# Fitting a nanobody to Legionella excisionase

On the excisionase from Legionella, this nanobody covers an N-terminal strand, a loop bearing acidic and aromatic side chains, and neighboring helices with exposed hydrophobic residues. All structures and binding outcomes here come from computation, and none from measurement.

Target sequence, possibly one domain of the protein: MTKEQYFSREHPRYIPVPNWDIHYEWPSKSALRNLIFHKKTNGFDKVVVKVGKRVLINEAAFFEWVANQGKGV

Starting binder: EVQLVESGGGLVQAGGSLRLSCAASGFTFSSYSMYWYRQAPGKQRVVVASIQRNGSTRYSNSVKGRFTISRDNAKNTVYLQMNSLKPEDTAVYYCARFDGSGYYVWIHWGQGTQVTVSS

Predicted complex (target, then binder):
């Protein structure tokens, strides 16, 4: 068990895209990269953070985004 | 057909407890992580707790130390034990399983079960 067992909005966990499948069986890395490719139109720009060449997923933001997508599209 | 059916909601006084159940069918339950979300009136659905297929759990800060998610793979059921309930916990609670095909991502939701916490 990691000590980070909470979905924190104040101090979110950031997961590198290549490491996503260590934590979650879904979505695939290919699906994540597709979501990031379209981020300006699907709202995923609020989920992804880039630090130099590294692309990170805000875990809490992802699970909020996925639950609320499709309402405005 | 994936089906998720929540039960166990109701009216309870602040400080009380409820146990929610989500009966799952139409998929290999043990192969999927399961989620509880809730939606308060006028608000978006927000994640409350998750349980991975290996049993690892995560919680929102708002329910930290008060709620416990669990699963029984033999019964195809996920549970949410809710203790020390507050009026702020009033919401419809949804069981969820994520899905995706190719590049699409989407969620299977149950019908929801109402939890109302009176002061």
């Amino acid at each position: 068990m990691t000590k980070e067992q909470y979905f924190s909005r104040e101090h979110p966990r950031y997961i590198p895209v290549p490491n996503w499948d260590i934590h979650y069986e879904w979505p695939s890395k290919s699906a994540l990269r597709n979501l990031i490719f379209h981020k300006k139109t699907n709202g995923f720009d609020k989920v992804v953070v880039k630090v130099g060449k590294r692309v990170l997923i805000n875990e809490a933001a992802f699970f909020e985004w996925v639950a609320n997508q499709g309402k405005g599209v | 057909e994936v089906q998720l059916v929540e039960s166990g909601g109701g009216l309870v006084q602040a400080g009380g407890s409820l146990r929610l159940s989500c009966a799952a069918s139409g998929f290999t339950f043990s192969s999927y992580s399961m989620y509880w979300y809730r939606q308060a009136p006028g608000k978006q659905r927000v994640v409350v707790a998750s349980i991975q297929r290996n049993g690892s759990t995560r919680y929102s800060n708002s329910v930290k130390g008060r709620f416990t998610i669990s699963r029984d793979n033999a019964k195809n059921t996920v549970y949410l034990q809710m203790n020390s309930l507050k009026p702020e916990d009033t919401a419809v609670y949804y069981c969820a399983r994520f899905d995706g095909s190719g590049y699409y991502v989407w969620i299977h939701w149950g019908q929801g079960t109402q939890v109302t916490v009176s002061s």

Numbering runs sequentially along each chain, without an antibody scheme. Each variant is built on and compared with the template, the best design so far. Swaps are always in the binder, and they carry forward only when a variant becomes the template.

## 1. Q52H, T57W and G100I

Q: Binder Q52 hydrogen-bonds to the backbone of target H23, while T57 and G100 only graze target Q5 and W26. What do Q52H, T57W and G100I do?

A: The variant scores far below the template. It has no reliable modelled pose, so contacts cannot explain the drop.

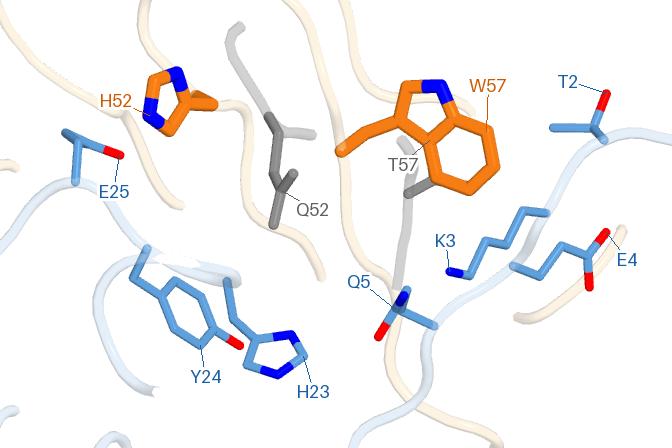
T57W and Q52H near target Q5 and H23, with old side chains gray, new ones orange and target residues blue. Here and below, any dashes link polar atoms that lie close in one sampled model; the discussion ignores those that don't recur across predictions.

## 2. R58Y and I107F

Q: Binder R58 lies along target Q5 and F7, bonds to the Y6 backbone and forms a salt bridge with E59. Binder I107 rests on target V66 and A67. How do R58Y and I107F fare?

A: The pair is inferior by the score. The binder's placement is uncertain, and neither ring can be blamed alone.

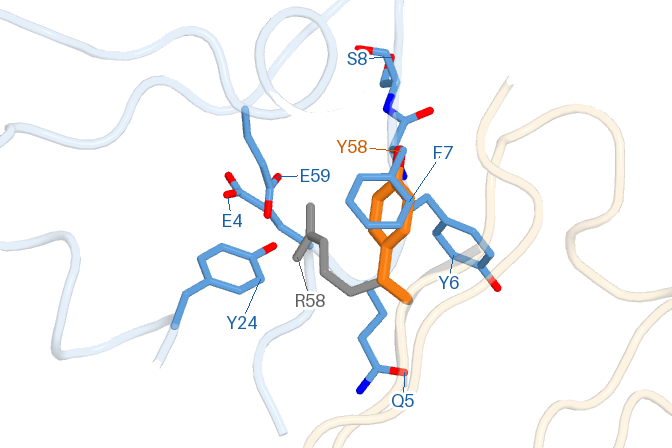
R58Y laid onto the template's pose, near target Q5, F7 and E59.

## 3. S50Y, V105M and I107Q

Q: Binder S50 touches target F7, V105 sits against target W26, L35 and W65, and I107 meets target V66 and A67. What follows from S50Y, V105M and I107Q?

A: The score is about level. Y50 adds contact with target E59 and F63, M105 loses target L35, and Q107 trades packing for a hydrogen bond to the target's V66 backbone. Gains and losses may cancel.

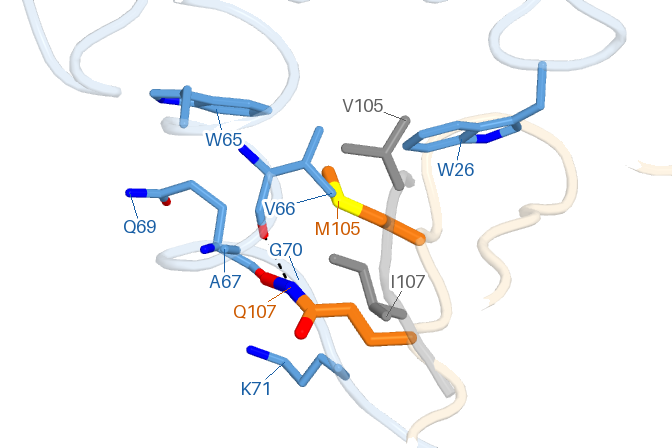
V105M and I107Q beside target W26, W65 and V66.

## 4. S31L, Y35F and R53H

Q: Binder S31 skims target E25, R53 leans on the same glutamate, and Y35 contacts target F63. Do S31L, Y35F and R53H matter?

A: This variant roughly ties with the template. F35 keeps target F63 and adds Y24, while L31 and H53 hardly reach target E25. The hydroxyl of binder Y35 seems dispensable.

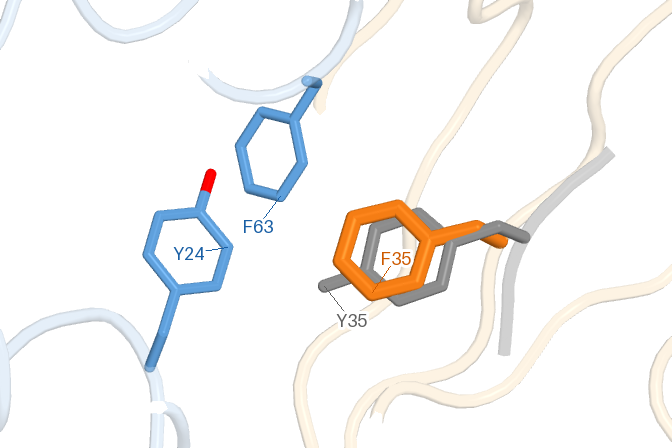
Y35F with target Y24 and F63.

## 5. Y35W and G102D

Q: Binder Y35 rests on target F63, and G102 in CDR3 just brushes target A31. What happens with Y35W and G102D?

A: The variant scores above the template and replaces it, carrying both swaps forward. W35 spans target F7, Y24 and F63. D102 hydrogen-bonds to target S28, touches S30 and makes a backbone bond with A31.

The broader indole ring plausibly covers the aromatic patch more fully, and aspartate is a common hydrogen-bond acceptor near the start of a helix. Either swap, or both, could account for the gain.

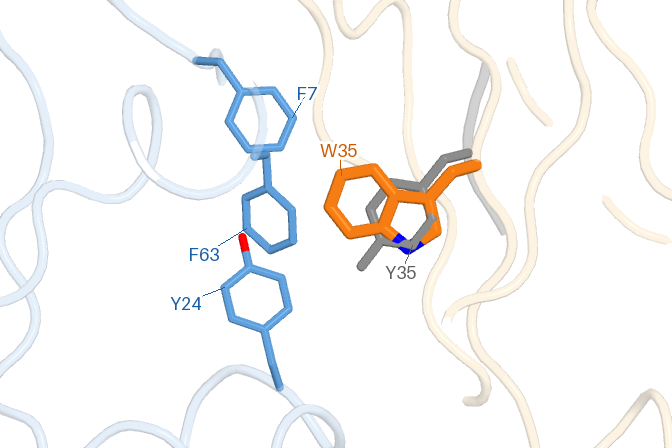
Y35W among target F7, Y24 and F63.

## 6. Y32F, W35Y and R58Q

Q: Binder Y32 grazes target E25, W35 covers the aromatic patch, and R58 pairs with target E59. Where do Y32F, W35Y and R58Q land?

A: They score far below the new template. F32 stays peripheral, Y35 reaches only target F63, and Q58 loses the salt bridge and the bond to target Y6. The losses at binder positions 35 and 58 are the likelier causes.

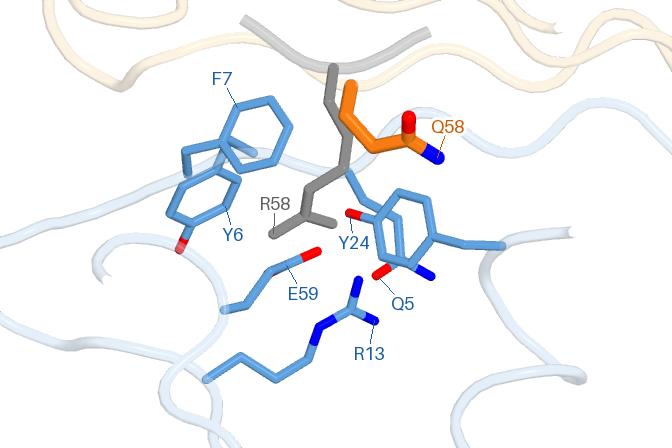
R58Q near target Q5, Y6, F7 and E59.

## 7. S33R and V105W

Q: Binder S33 hydrogen-bonds to target E25 through both backbone and side chain. V105 nestles among target W26, P27, L35 and W65. What comes of S33R and V105W?

A: The result is far inferior by the score. R33 forms a salt bridge with target E25 and bonds to the H23 backbone, which binder Q52 releases. W105 exchanges target P27 for V66. One or both sites may be too tight for such bulk.

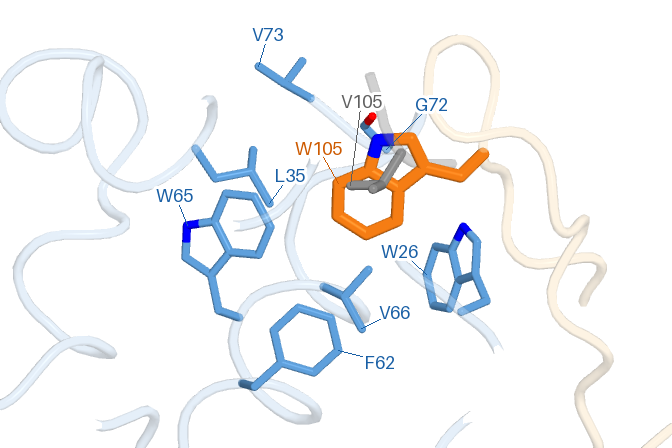
V105W with target W26, L35, W65 and V66.

## 8. D99M and D102L

Q: The backbone of binder D99 bonds to target W26, and D102 bonds to target S28 and A31. How does the design respond to D99M and D102L?

A: It falls far below the template. All those bonds disappear, leaving M99 scarcely touching target W26 and L102 against target S30. Leucine cannot replace aspartate's side-chain bond, and the lost backbone bonds suggest that CDR3 also sits differently.

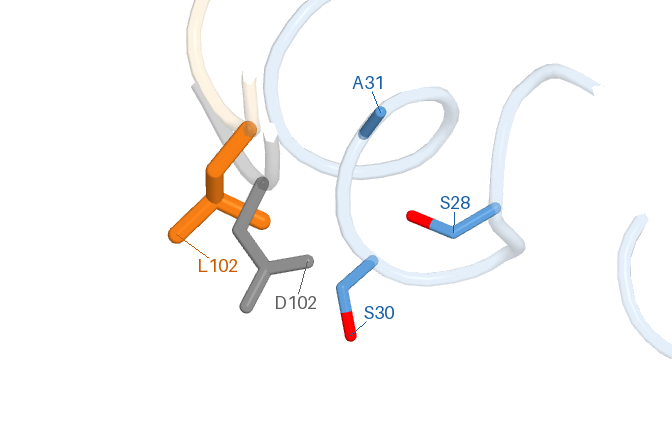
D102L beside target S28, S30 and A31.

## 9. S33H, R58L and F98Y

Q: Binder S33 bonds to target E25, R58 pairs with target E59, and F98 lies against target W26, F63 and V66. What is the effect of S33H, R58L and F98Y?

A: The variant scores below the template. L58 spreads over the target's strand, Y24 and F63, but H33 loses the bonds to target E25 and Y98 leaves target F63. Binder W35 also loses target F7 and Y24. The new packing apparently cannot offset these losses.

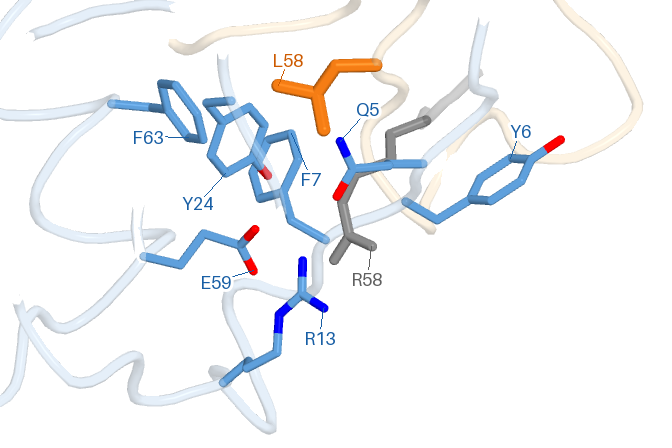
R58L near target Q5, F7, Y24 and F63.

## 10. Y59M and D102Y

Q: Binder Y59 pairs its backbone with target Q5 and F7 and rests on Y6, while D102 bonds to target S28 and A31. What about Y59M and D102Y?

A: By the score, this variant is inferior. M59 preserves the strand contacts. Y102 lies against target S30, A31 and N34, gaining a backbone bond to N34 but losing the aspartate's bonds. That makes position 102 the likelier cause.

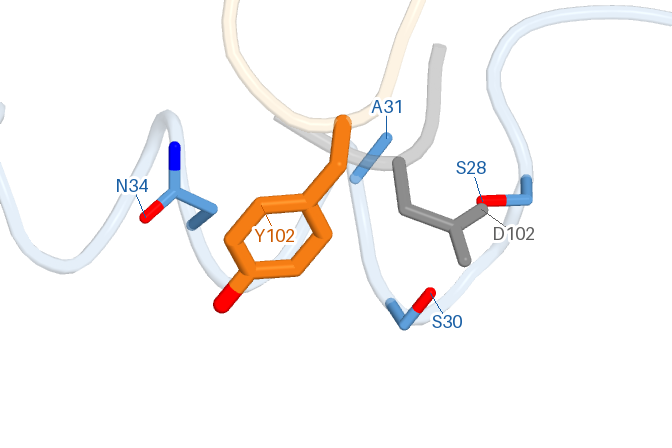
D102Y with target S28, S30, A31 and N34.

## 11. R53S and I107L

Q: Binder R53 leans on target E25, and I107 on target V66 and A67. What do R53S and I107L change?

A: The score is essentially unchanged, and the template stays. S53 hydrogen-bonds to target E25, while L107 keeps only target V66. Binder W35 loses target F7 and Y24, and binder R58 loses its bond to target Y6, perhaps offsetting the serine's bonds.

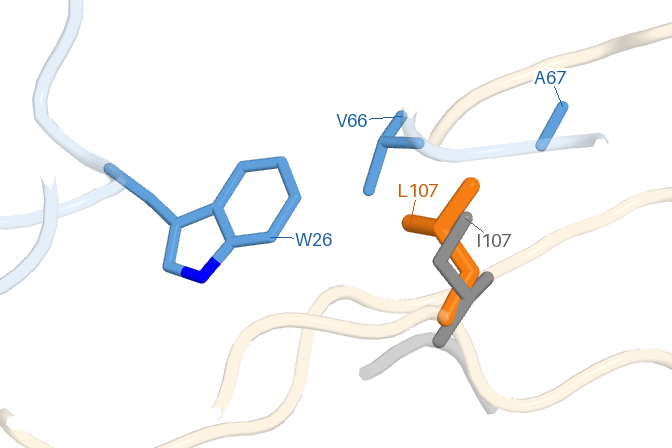
I107L near target W26, V66 and A67.

## 12. W35Y and T57I

Q: Binder W35 spans target F7, Y24 and F63, whereas T57 hardly meets target Q5. How do W35Y and T57I compare?

A: They score far below the template. I57 remains marginal, Y35 retains only target F63, and binder Q52, D99 and D102 lose hydrogen bonds. This supports a preference for tryptophan at 35, although an effect of T57I cannot be excluded.

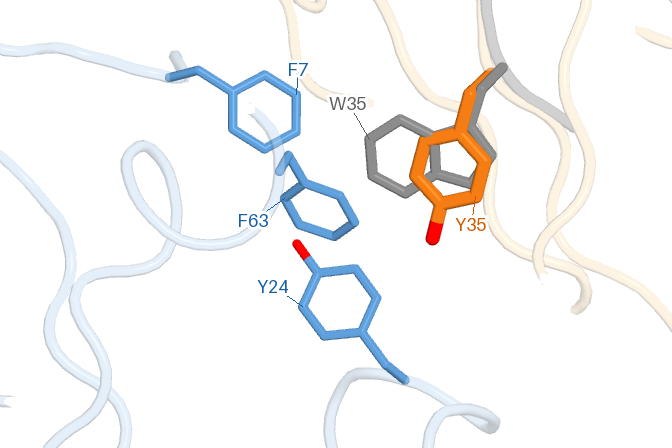
W35Y among target F7, Y24 and F63.

## 13. F98I, G100W and V105K

Q: Binder F98 and V105 press against target W26 and nearby helical residues, while G100 only skims that tryptophan. What results from F98I, G100W and V105K?

A: The variant is far inferior by the score, and its pose shifts. W100 reaches target W26, A31 and L35, but I98 loses target W26 and K105 finds no stable partner. A charged lysine probably suits this hydrophobic site poorly, though the other swaps may contribute.

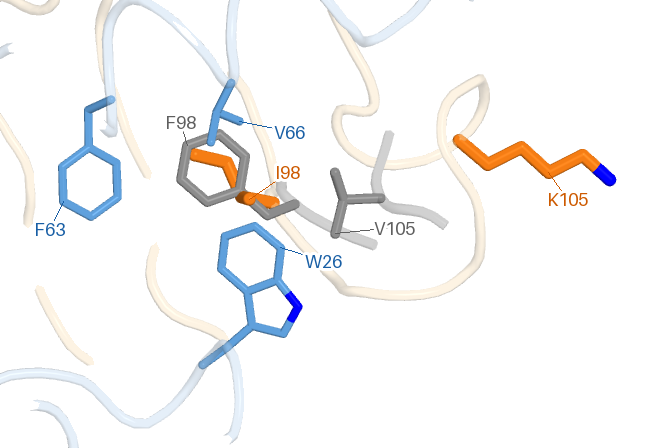
V105K and F98I near target W26, F63 and V66, with the old binder laid onto the new pose.

## 14. F98I and V105G

Q: Binder F98 contacts target W26, F63 and V66, and V105 contacts target W26, P27, L35 and W65. What if they shrink through F98I and V105G?

A: The score drops far below the template's. I98 loses target V66, and G105 makes only glancing contacts. The smaller residues likely leave hydrophobic surface uncovered, and glycine may loosen CDR3.

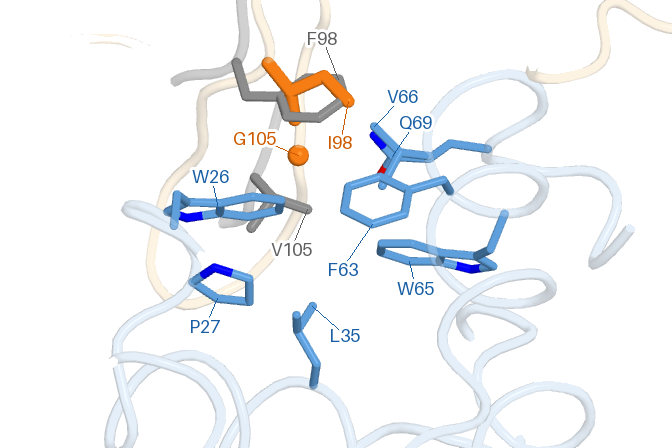
V105G and F98I with target W26, L35, F63 and W65.

## 15. S33K, R53K and D99T

Q: Binder S33 and R53 both meet target E25, and the D99 backbone bonds to target W26. How do S33K, R53K and D99T perform?

A: They are far inferior by the score. No dependable pose emerges to explain why, but offering lysines to an acidic loop is evidently not enough.

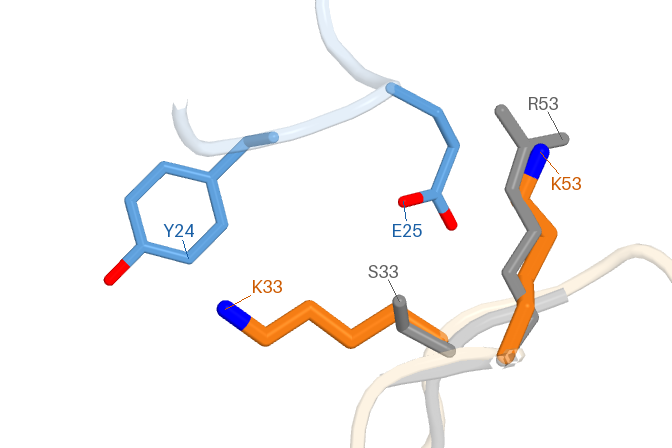
S33K and R53K laid onto the template's pose, beside target Y24 and E25.

## 16. F98V and D99G

Q: Binder F98 and D99 engage target W26 through ring and backbone, respectively. Where do F98V and D99G leave the design?

A: It scores far below the template. V98 keeps target W26 and V66 but misses F63, and G99 loses the backbone bond. Shorter reach and a more flexible loop are both plausible reasons.

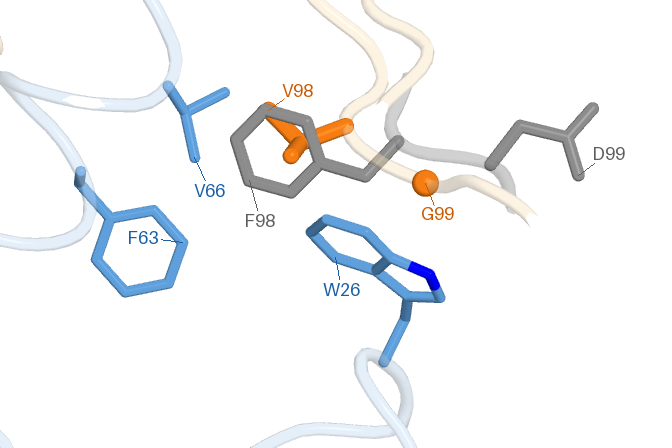
F98V and D99G near target W26, F63 and V66.

## 17. Q52T and R58Q

Q: Binder Q52 bonds to the backbone of target H23, and R58 engages target Y6 and E59. What do Q52T and R58Q bring?

A: This pair is far inferior by the score. Q58 hydrogen-bonds to target Y24 and E59 without a salt bridge, and T52 seems too short to reach target H23. Binder D102 also loses its bonds, so the cost may extend across the interface.

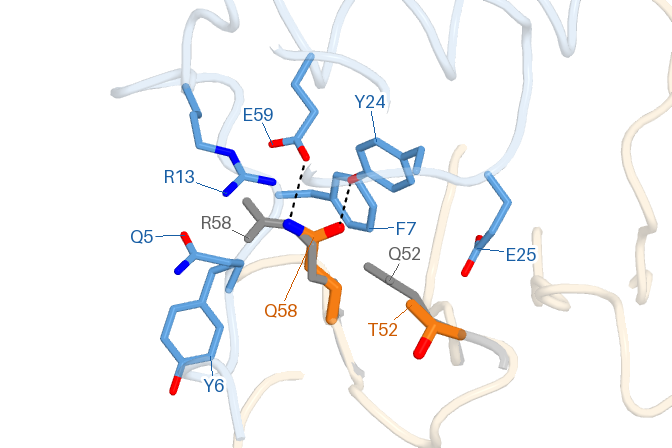
R58Q and Q52T with target Y24, E25 and E59.

## 18. R53S, R58V and I107L

Q: Binder R53 touches target E25, and I107 touches target V66 and A67. Binder R58 pairs with target E59 but also sits near the positive target R13. What happens with R53S, R58V and I107L?

A: The variant is superior by the score and becomes the template. S53 bonds to target E25, V58 lies against target Q5 and Y24, and L107 meets target W26 and V66.

Variant 11 has the other two swaps and only ties, so R58V makes the difference in this background. Valine gives up the salt bridge but removes the like-charge pairing, and its compact, branched shape may favor the extended backbone that pairs with the target's strand. Charge relief alone is a doubtful explanation, since variants with tyrosine, glutamine or leucine here all score lower, albeit alongside other swaps.

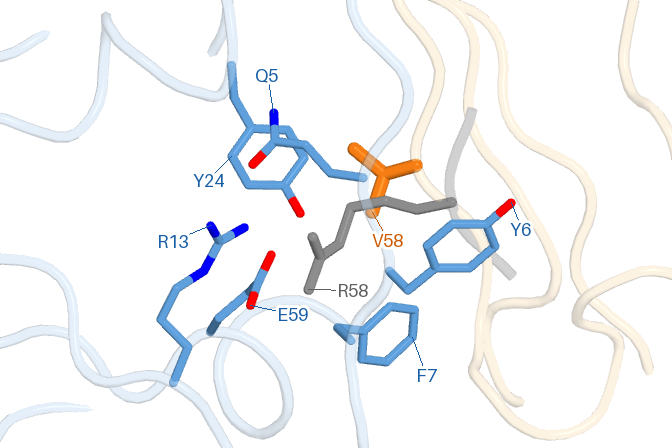
R58V near target Q5, R13, Y24 and E59.

## What this target wants from a binder

Variant 18 is the best overall. With Y35W, R53S, R58V, G102D and I107L, it scores far above the start and has a confidently predicted interface.

Final binder: EVQLVESGGGLVQAGGSLRLSCAASGFTFSSYSMWWYRQAPGKQRVVVASIQSNGSTVYSNSVKGRFTISRDNAKNTVYLQMNSLKPEDTAVYYCARFDGSDYYVWLHWGQGTQVTVSS

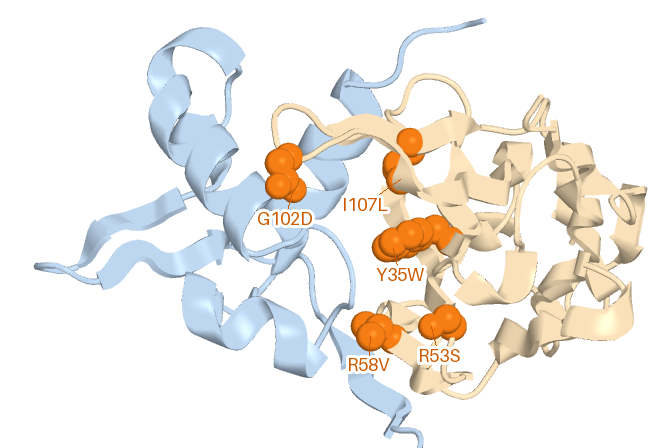
The final complex, with the target pale blue, the binder pale orange and side chains that differ from the start as orange spheres.

The predictions favor a hydrophobic center built around target W26, F63, W65 and V66. The binder covers it with tryptophan at 35, phenylalanine at 98 and moderately sized aliphatic residues at 105 and 107.

Around that center, they favor well-placed hydrogen bonds. Binder S33 and Q52 hold target E25, joined by S53, whose swap shows no clear benefit of its own. Binder D102 bonds to target S28, and aspartate is worth keeping at 99, where every variant that replaces it scores far lower. Binder T57, Y59 and N61 pair their backbones with the target's N-terminal strand, with a compact valine preferred at 58.

The predictions disfavor variants with bulky or positive residues at 33, a return to tyrosine at 35, smaller residues at 98, large nonpolar or aromatic ones at 102, or glycine, lysine or tryptophan at 105. These warnings come from combined swaps, so they are tendencies. Predicted binding here seems to depend more on fit and backbone hydrogen bonds than on salt bridges.